The starting design was a nanobody of 121 residues, lying across the strands of a DUF2963 domain-containing protein from Candidatus Phytoplasma solani. Every structure and binding outcome here was computed; none was measured.

The target's sequence: MQKAKEYQTTYYQPDGTTVDYITEFDPSTRKIVKATIFQQDGTTVDSISDFDPSTGEPVKTTTYQDDGTTVDFISDFDPSTGELVKTTFYQSDGTIFDIINF

The starting nanobody: QVQLQESGGGVVGPGGSLRLACAFSGRTDDILIIAWFRQTPGEERDFVAAILLSSDLTSYGDFVEGRFTITRDNAKNTVNLQMNFLKPEDTADYYCAAMMERLFGPSEFYWGQGTQVTVSS

Predicted structure:
Amino acid sequence: MQKAKEYQTTYYQPDGTTVDYITEFDPSTRKIVKATIFQQDGTTVDSISDFDPSTGEPVKTTTYQDDGTTVDFISDFDPSTGELVKTTFYQSDGTIFDIINF
Amino acid sequence: QVQLQESGGGVVGPGGSLRLACAFSGRTDDILIIAWFRQTPGEERDFVAAILLSSDLTSYGDFVEGRFTITRDNAKNTVNLQMNFLKPEDTADYYCAAMMERLFGPSEFYWGQGTQVTVSS
Repeated sequence: MQKAKEYQTTYYQPDGTTVDYITEFDPSTRKIVKATIFQQDGTTVDSISDFDPSTGEPVKTTTYQDDGTTVDFISDFDPSTGELVKTTFYQSDGTIFDIINF
Repeated sequence: QVQLQESGGGVVGPGGSLRLACAFSGRTDDILIIAWFRQTPGEERDFVAAILLSSDLTSYGDFVEGRFTITRDNAKNTVNLQMNFLKPEDTADYYCAAMMERLFGPSEFYWGQGTQVTVSS
């Protein structure tokens, strides 16, 4: 979404040039809506977190394998408490192999 | 980094009991979940039990059927798995795993080396 890019912040690793993570904000509420965390190379995605645009509370985090594209596990949060309630683990072929429910 | 070390595996007869321990050290404040998985050669890992360290909520795999109990000892940075009424089909390598949090949520899963449980017939 083109407008979301005006409301983002890039954070760098200690070297000052390699990207560490990027946060994106809802332009009307100014709450965080997305965070993308990169691996040490600054280009390969490690994880993506989604947040409720009205409250800024966590909703979901997708964690990737080392390739940055194959989903490793997905964690879901309770929007009222912010607590982790479920983690779903995936095999390399995209099928679910385990679910932890709290 | 976090380090995980399992202990307590061994050989036991059917109906017997074992108590596994997972000692964790390093960046322990960043751990969300300590979990146990098991695996037999040539098969997929099976979820056994997990504890959410923020609230001590627990979860168990369906095959556990009330026979196992996961607990934590906050003073020793240890999570224990009490396994009762063991069956031959419980024979497996048991792995402790830690789900880490970085900045905004879960980022990676660290695995221990495993401890073998053998239930002889």

Numbering runs sequentially along each chain, following no antibody scheme. The binder's CDR3 loop covered a largely aromatic surface, including the target's Tyr21, Phe51 and Phe73. CDR1 and CDR2 gathered around the target's terminal Phe102, while the framework met target Phe89, Phe97, Asp98 and Ile100. Each mutant was built on the best design so far, the incumbent, and compared with it.

The first mutant had histidine in place of Ile33, which touched the target's Leu84 and Phe102, and leucine in place of Phe104, which nestled among target Tyr21, Thr23, Ile32, Ala35, Ile37 and Phe51. Put simply, it was predicted to stick less tightly. The histidine added a hydrogen bond to target Thr87, but the leucine reached only Tyr21, and binder Arg102 lost its salt bridge to target Asp20. Poorer coverage of that hydrophobic patch probably contributed.

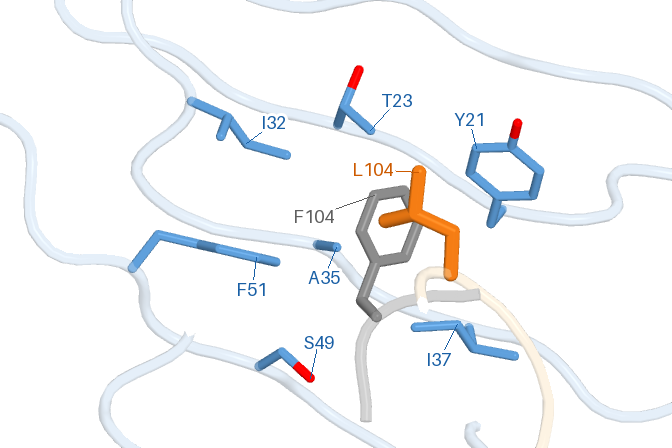
Leucine in place of Phe104, with the old side chain gray, the new one orange, and target residues including Tyr21 and Phe51 blue. These views use one predicted model apiece and draw its polar contacts as dashes; only those that persist from model to model count as bonds in the text.

Next came tyrosine in place of Ile51, isoleucine in place of Thr58, and phenylalanine in place of both Leu103 and Ser107. Only Leu103 had made substantial contact, with target Tyr21 and Ile37. The prediction placed this mutant below the incumbent. The new Phe103 lay against target Phe51, Pro58 and Phe77, and Phe107 against target Thr61 and Phe73. Binder Arg102 again lost its salt bridge, so the rings may have displaced the loop.

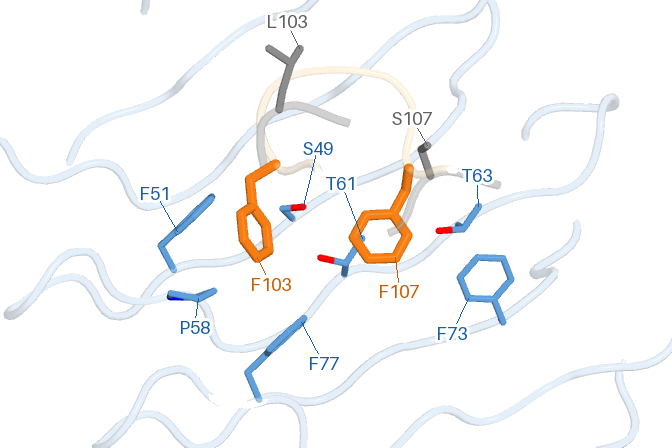
Phenylalanines in place of Leu103 and Ser107, with target Phe51, Pro58, Phe73 and Phe77.

Glycine then went in place of Ser59, which hydrogen-bonded to the backbone of target Asn101 and touched Phe102, and tryptophan in place of Glu108, which grazed target Phe73. The computed outcome was a less stable complex. Glycine gave up the hydrogen bond, a plausible cost, and tryptophan found no more contact than glutamate had.

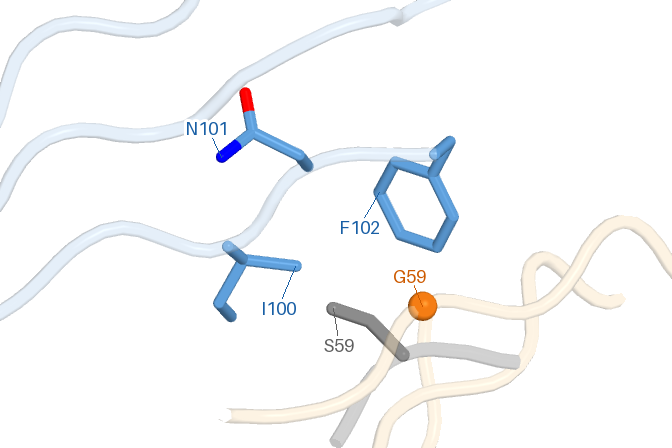
Glycine in place of Ser59, with target Ile100, Asn101 and Phe102.

Another mutant paired leucine in place of Phe104, on the hydrophobic patch, with glutamate in place of Gly105, which brushed target Thr61. Relative to the incumbent, the modelled association weakened. Leucine again kept only target Tyr21, and glutamate scarcely reached target Ile37, suggesting the same underfilled patch.

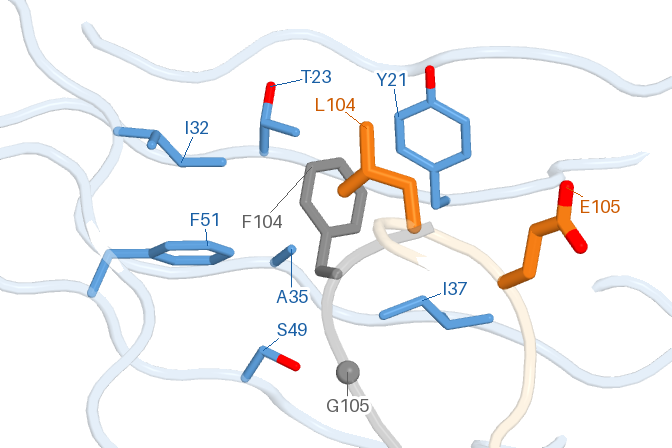
Leucine in place of Phe104 and glutamate in place of Gly105, with target Tyr21, Ile37 and Phe51.

Within CDR3 came lysine in place of Leu103, serine in place of Pro106, threonine in place of Ser107 and tryptophan in place of Phe109. On the target, the leucine had touched Tyr21 and Ile37; the proline Thr61, Thr63, Phe73, Ser75 and Phe77; the serine very little; and the phenylalanine Phe73 and Phe89. The predicted grip was tighter, and this mutant became the incumbent.

Lysine kept the leucine's contacts and formed a salt bridge with target Asp20, as suits a long hydrocarbon stem with a charged tip. Tryptophan additionally reached target Ile100. Ser106 and Thr107 made only light contact, but the backbone of binder Phe104 now bonded to target Ser49, and binder Arg102 paired with target Asp46. The loop seemed to have reseated, though no single replacement could be credited.

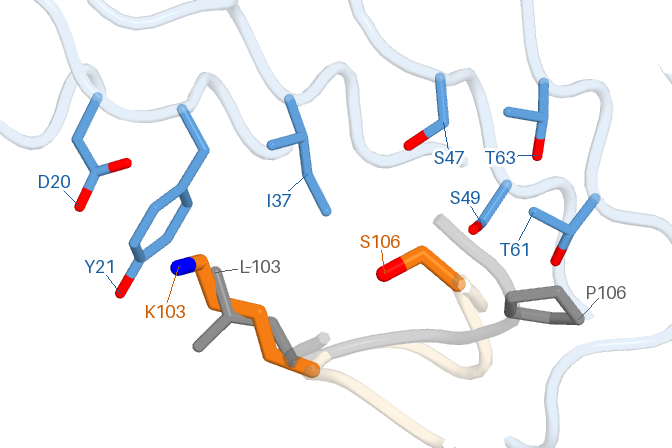
Serine in place of Pro106 and lysine in place of Leu103, with target Asp20, Tyr21, Ser49 and Thr61.

On that background came tryptophan in place of Ala50, which touched target Ile100 and Phe102, and phenylalanine in place of Leu52, which touched target Leu84 and Phe102. In short, this binder was expected to stick far less tightly. Tryptophan bonded to the backbone of target Asn101, but the pair let go of Ile100 and Leu84, and binder Ser54 lost its hydrogen bond to target Glu83. The rings probably crowded CDR2.

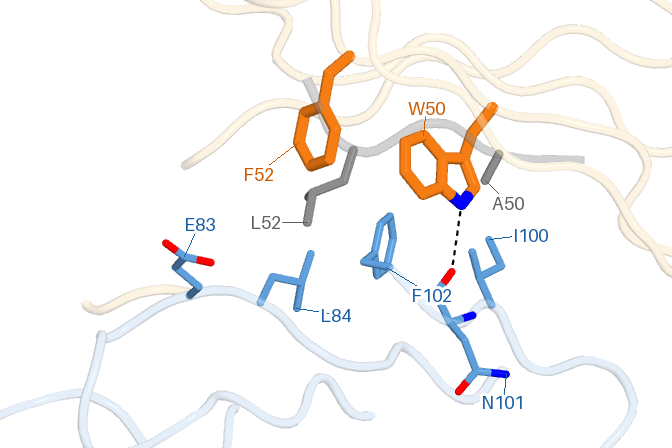
Tryptophan in place of Ala50 and phenylalanine in place of Leu52, with target Leu84, Ile100 and Phe102.

Phenylalanine in place of Leu57, which rested on target Phe102, was tried with glycine in place of Ser106, which skimmed target Ile37, Ser47, Ser49 and Thr61. The calculation ranked this below the incumbent. The new ring hardly met Phe102, and glycine may have made CDR3 too flexible.

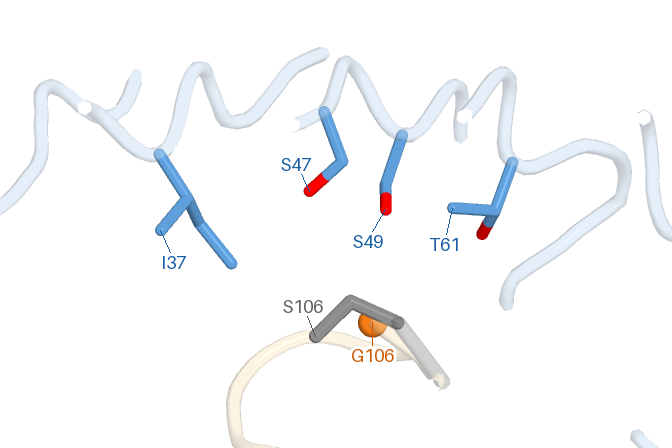
Glycine in place of Ser106, with target Ile37, Ser47, Ser49 and Thr61.

Then came isoleucine in place of Ser59, the partner of target Asn101, and phenylalanine in place of Arg102, the partner of target Asp46. The predicted result was a greatly destabilized complex. Isoleucine still touched the target's Phe102, while the new phenylalanine found no stable contact. Neither nonpolar side chain could make its predecessor's polar link, which likely mattered.

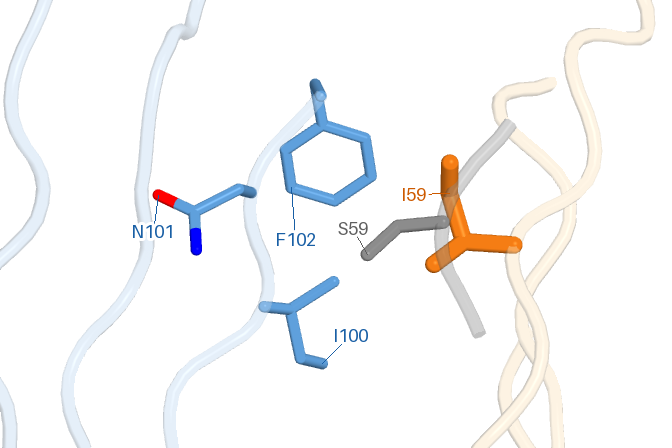
Isoleucine in place of Ser59, with target Ile100, Asn101 and Phe102.

The following mutant carried leucine in place of Ile51, proline in place of Ser54, lysine in place of Ser59 and glycine in place of Ser106. Ser54 and Ser59 had bonded to target Glu83 and Asn101; the others were peripheral. Against the incumbent, the computed association was far weaker. No reliable binding arrangement emerged, so contacts could not explain why.

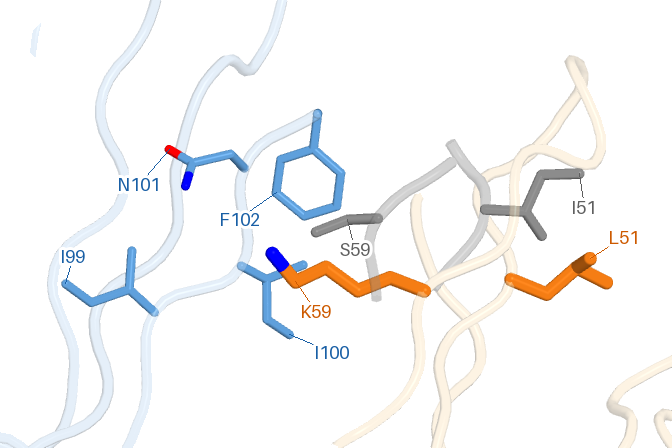
Lysine in place of Ser59 and leucine in place of Ile51, with target Ile99 through Phe102.

Arginine in place of Ser59 was combined with phenylalanine in place of Gly105, asparagine in place of the lightly engaged Ser106, and phenylalanine in place of Trp109. Ser59 had bonded to target Asn101 and the glycine's backbone to target Thr61, while the tryptophan covered target Phe73, Phe89 and Ile100. The predicted grip was far looser. Again the binder could not be placed with confidence, leaving the cause open.

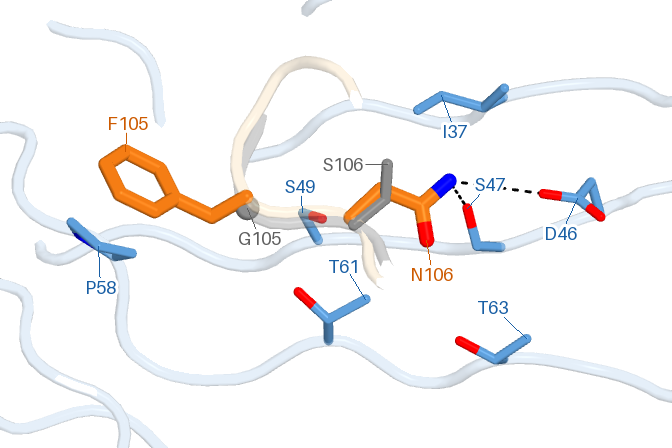
Phenylalanine in place of Gly105 and asparagine in place of Ser106, with target Ser47, Ser49 and Thr61.

Next were asparagine in place of Ser59, beside target Asn101 and Phe102, and tyrosine in place of Phe104, on the hydrophobic patch. Put simply, the modelled binder stuck less tightly. Asparagine kept the hydrogen bond but lost target Phe102, and tyrosine lost target Ile37. Both sites appeared sensitive to modest changes in shape.

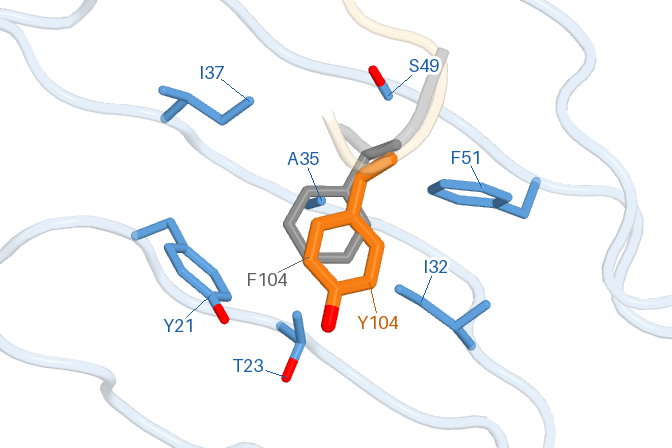
Tyrosine in place of Phe104, with target Tyr21, Ile37 and Phe51.

Histidine went in place of Arg102, which paired with target Asp46, and tryptophan in place of Gly105, which bonded to target Thr61. Predicted binding fell below the incumbent's. Tryptophan kept that backbone bond and reached target Phe51, Pro58 and Phe77, but histidine, shorter and mostly uncharged, had no lasting partner. The added packing perhaps could not repay the lost salt bridge.

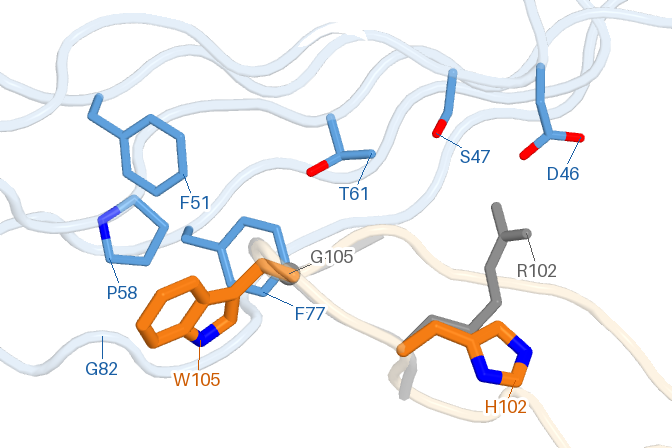
Tryptophan in place of Gly105 and histidine in place of Arg102, with target Asp46, Phe51, Pro58 and Phe77.

Phenylalanine in place of Ile51, which grazed target Phe102, came with glutamate in place of Ser59, the partner of target Asn101. The outcome was a destabilized complex in the model. The ring made no consistent contact, and glutamate lay against target Ile100 without the hydrogen bond, probably a poor substitute for serine.

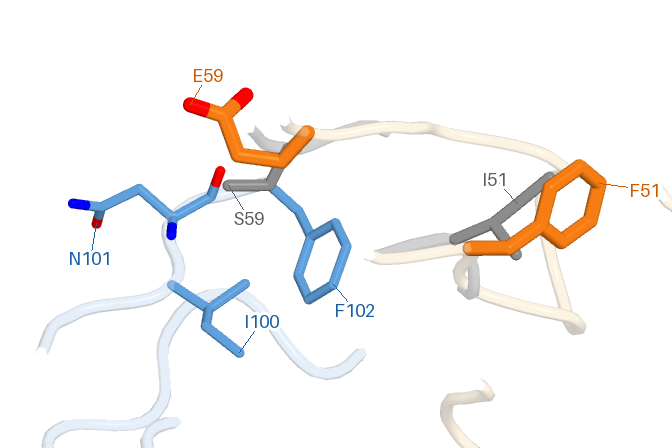
Glutamate in place of Ser59 and phenylalanine in place of Ile51, with target Ile100, Asn101 and Phe102.

In CDR2, tyrosine went in place of Leu52 and phenylalanine in place of Leu57. Both leucines had touched target Phe102, the former also Leu84. Relative to the incumbent, the predicted association weakened sharply. Both rings still met Phe102, but binder positions 33 and 52 lost target Leu84, and Ser54 lost target Glu83. Extra bulk again seemed to unseat this region.

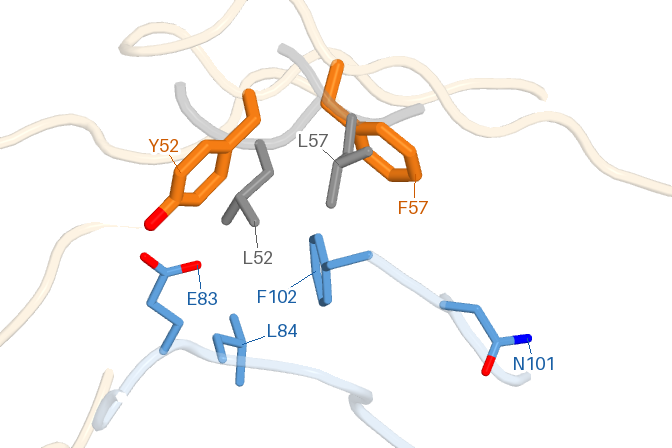
Tyrosine in place of Leu52 and phenylalanine in place of Leu57, with target Glu83, Leu84 and Phe102.

A stretch of CDR3 received leucine in place of Phe104, arginine in place of Gly105, leucine in place of Ser106 and glutamate in place of Thr107. The first two had held the hydrophobic patch and target Thr61; the others only brushed the surface. The computed grip was much looser. Leu104 kept its backbone bond to target Ser49 but covered only Tyr21 and Ala35. Arginine traded target Thr61 for Ile37, and the other two contributed little contact. The loop probably fitted less closely.

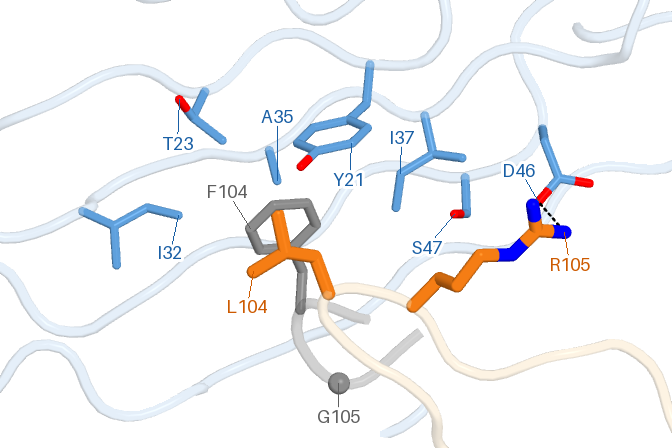
Leucine in place of Phe104 and arginine in place of Gly105, with target Tyr21, Ala35 and Ile37.

Another mutant had glutamate in place of Ser59, isoleucine in place of Arg102, tryptophan in place of Phe104 and proline in place of Ser106. The first three had engaged the target's Asn101, Asp46 and hydrophobic patch, respectively. Simply put, it was predicted to stick far less tightly. Tryptophan preserved the patch contacts and proline reached target Phe77, so suspicion fell on the lost polar links to target Asn101, Asp46 and Glu83.

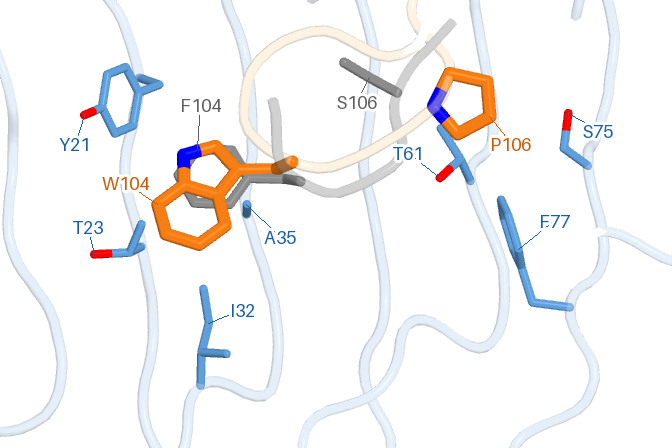
Tryptophan in place of Phe104 and proline in place of Ser106, with target Tyr21, Ala35 and Phe77.

Arginine in place of Ser59, by target Asn101 and Phe102, and asparagine in place of Ser106, near target Ser47 and Ser49, were then tried as a pair. The prediction put them far below the incumbent. Arginine still bonded to Asn101, and asparagine bonded to both target serines. However, binder positions 50 and 59 lost target Phe102, Leu52 lost target Leu84, and Phe104 lost target Ile37. New hydrogen bonds apparently did not offset disturbed packing.

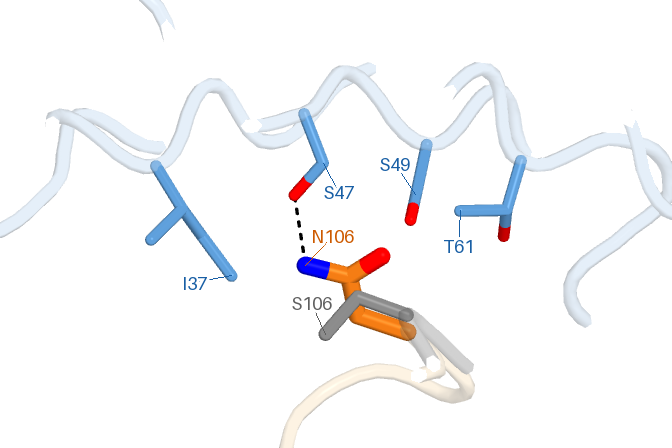
Asparagine in place of Ser106, with target Ile37, Ser47 and Ser49.

Leucine then went in place of both Ile33, which touched target Leu84 and Phe102, and Phe104, on the hydrophobic patch. The computed outcome was a more stable complex, and this mutant became the incumbent. Leu33 kept only target Phe102. Leu104 covered target Tyr21, Thr23, Ala35, Ile37 and Phe51 and retained the backbone bond to Ser49. That was fuller coverage than in the earlier leucine mutants, perhaps because the reseated loop, with its neighbouring residues intact, positioned it better. Still, no new contact explained the gain, and neither replacement was tested alone.

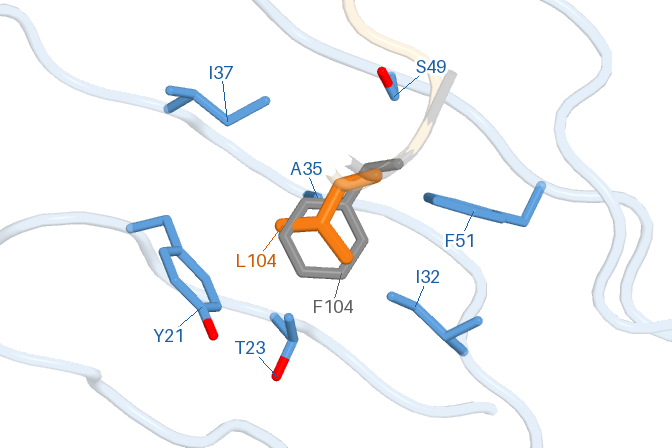
Leucine in place of Phe104, with target Tyr21, Thr23, Ala35, Ile37 and Phe51.

That mutant was the best overall, with a confidently modelled interface and far better predicted binding than the start. It carried forward Leu33, Lys103, Leu104, Ser106, Thr107 and Trp109.

Its sequence: QVQLQESGGGVVGPGGSLRLACAFSGRTDDILLIAWFRQTPGEERDFVAAILLSSDLTSYGDFVEGRFTITRDNAKNTVNLQMNFLKPEDTADYYCAAMMERKLGSTEWYWGQGTQVTVSS

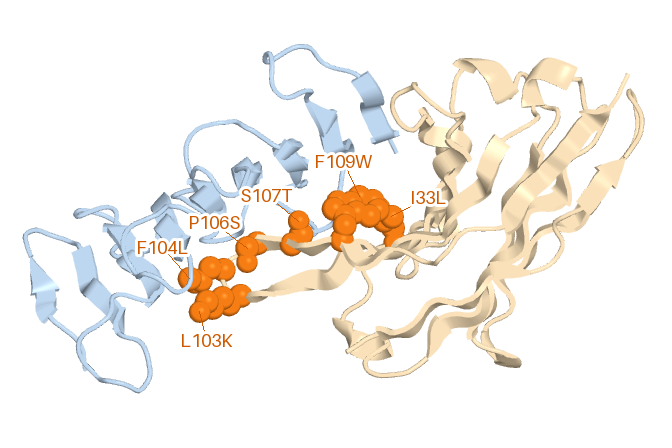
The whole final complex, target pale blue and binder pale orange, with side chains that differ from the start as orange spheres.

So what did this target want? In CDR3, the predictions favored a hydrophobic side chain at binder position 104, on the patch around target Tyr21 and Phe51, with leucine's fit depending on the surrounding loop. Beside it they favored long, positive side chains, Arg102 and Lys103, facing target Asp46 and Asp20. Small residues at binder positions 105 and 106 accompanied backbone bonds to target Ser49 and Thr61, and the large aromatic Trp109 spanned target Phe73, Phe89 and Ile100.

Near the target's C-terminus, the predictions favored a compact binder surface: aliphatic residues at 33 and 52, alanine at 50, and hydrogen-bonding serines at 54 and 59, supported by the unchanged framework Phe37, Arg45 and Phe47. They disfavored mutants that put aromatic rings into CDR2, removed Arg102 or replaced Ser59. Because replacements always came in groups, those preferences remained inferences, but extra bulk repeatedly fared poorly when it came at the expense of existing packing or salt bridges.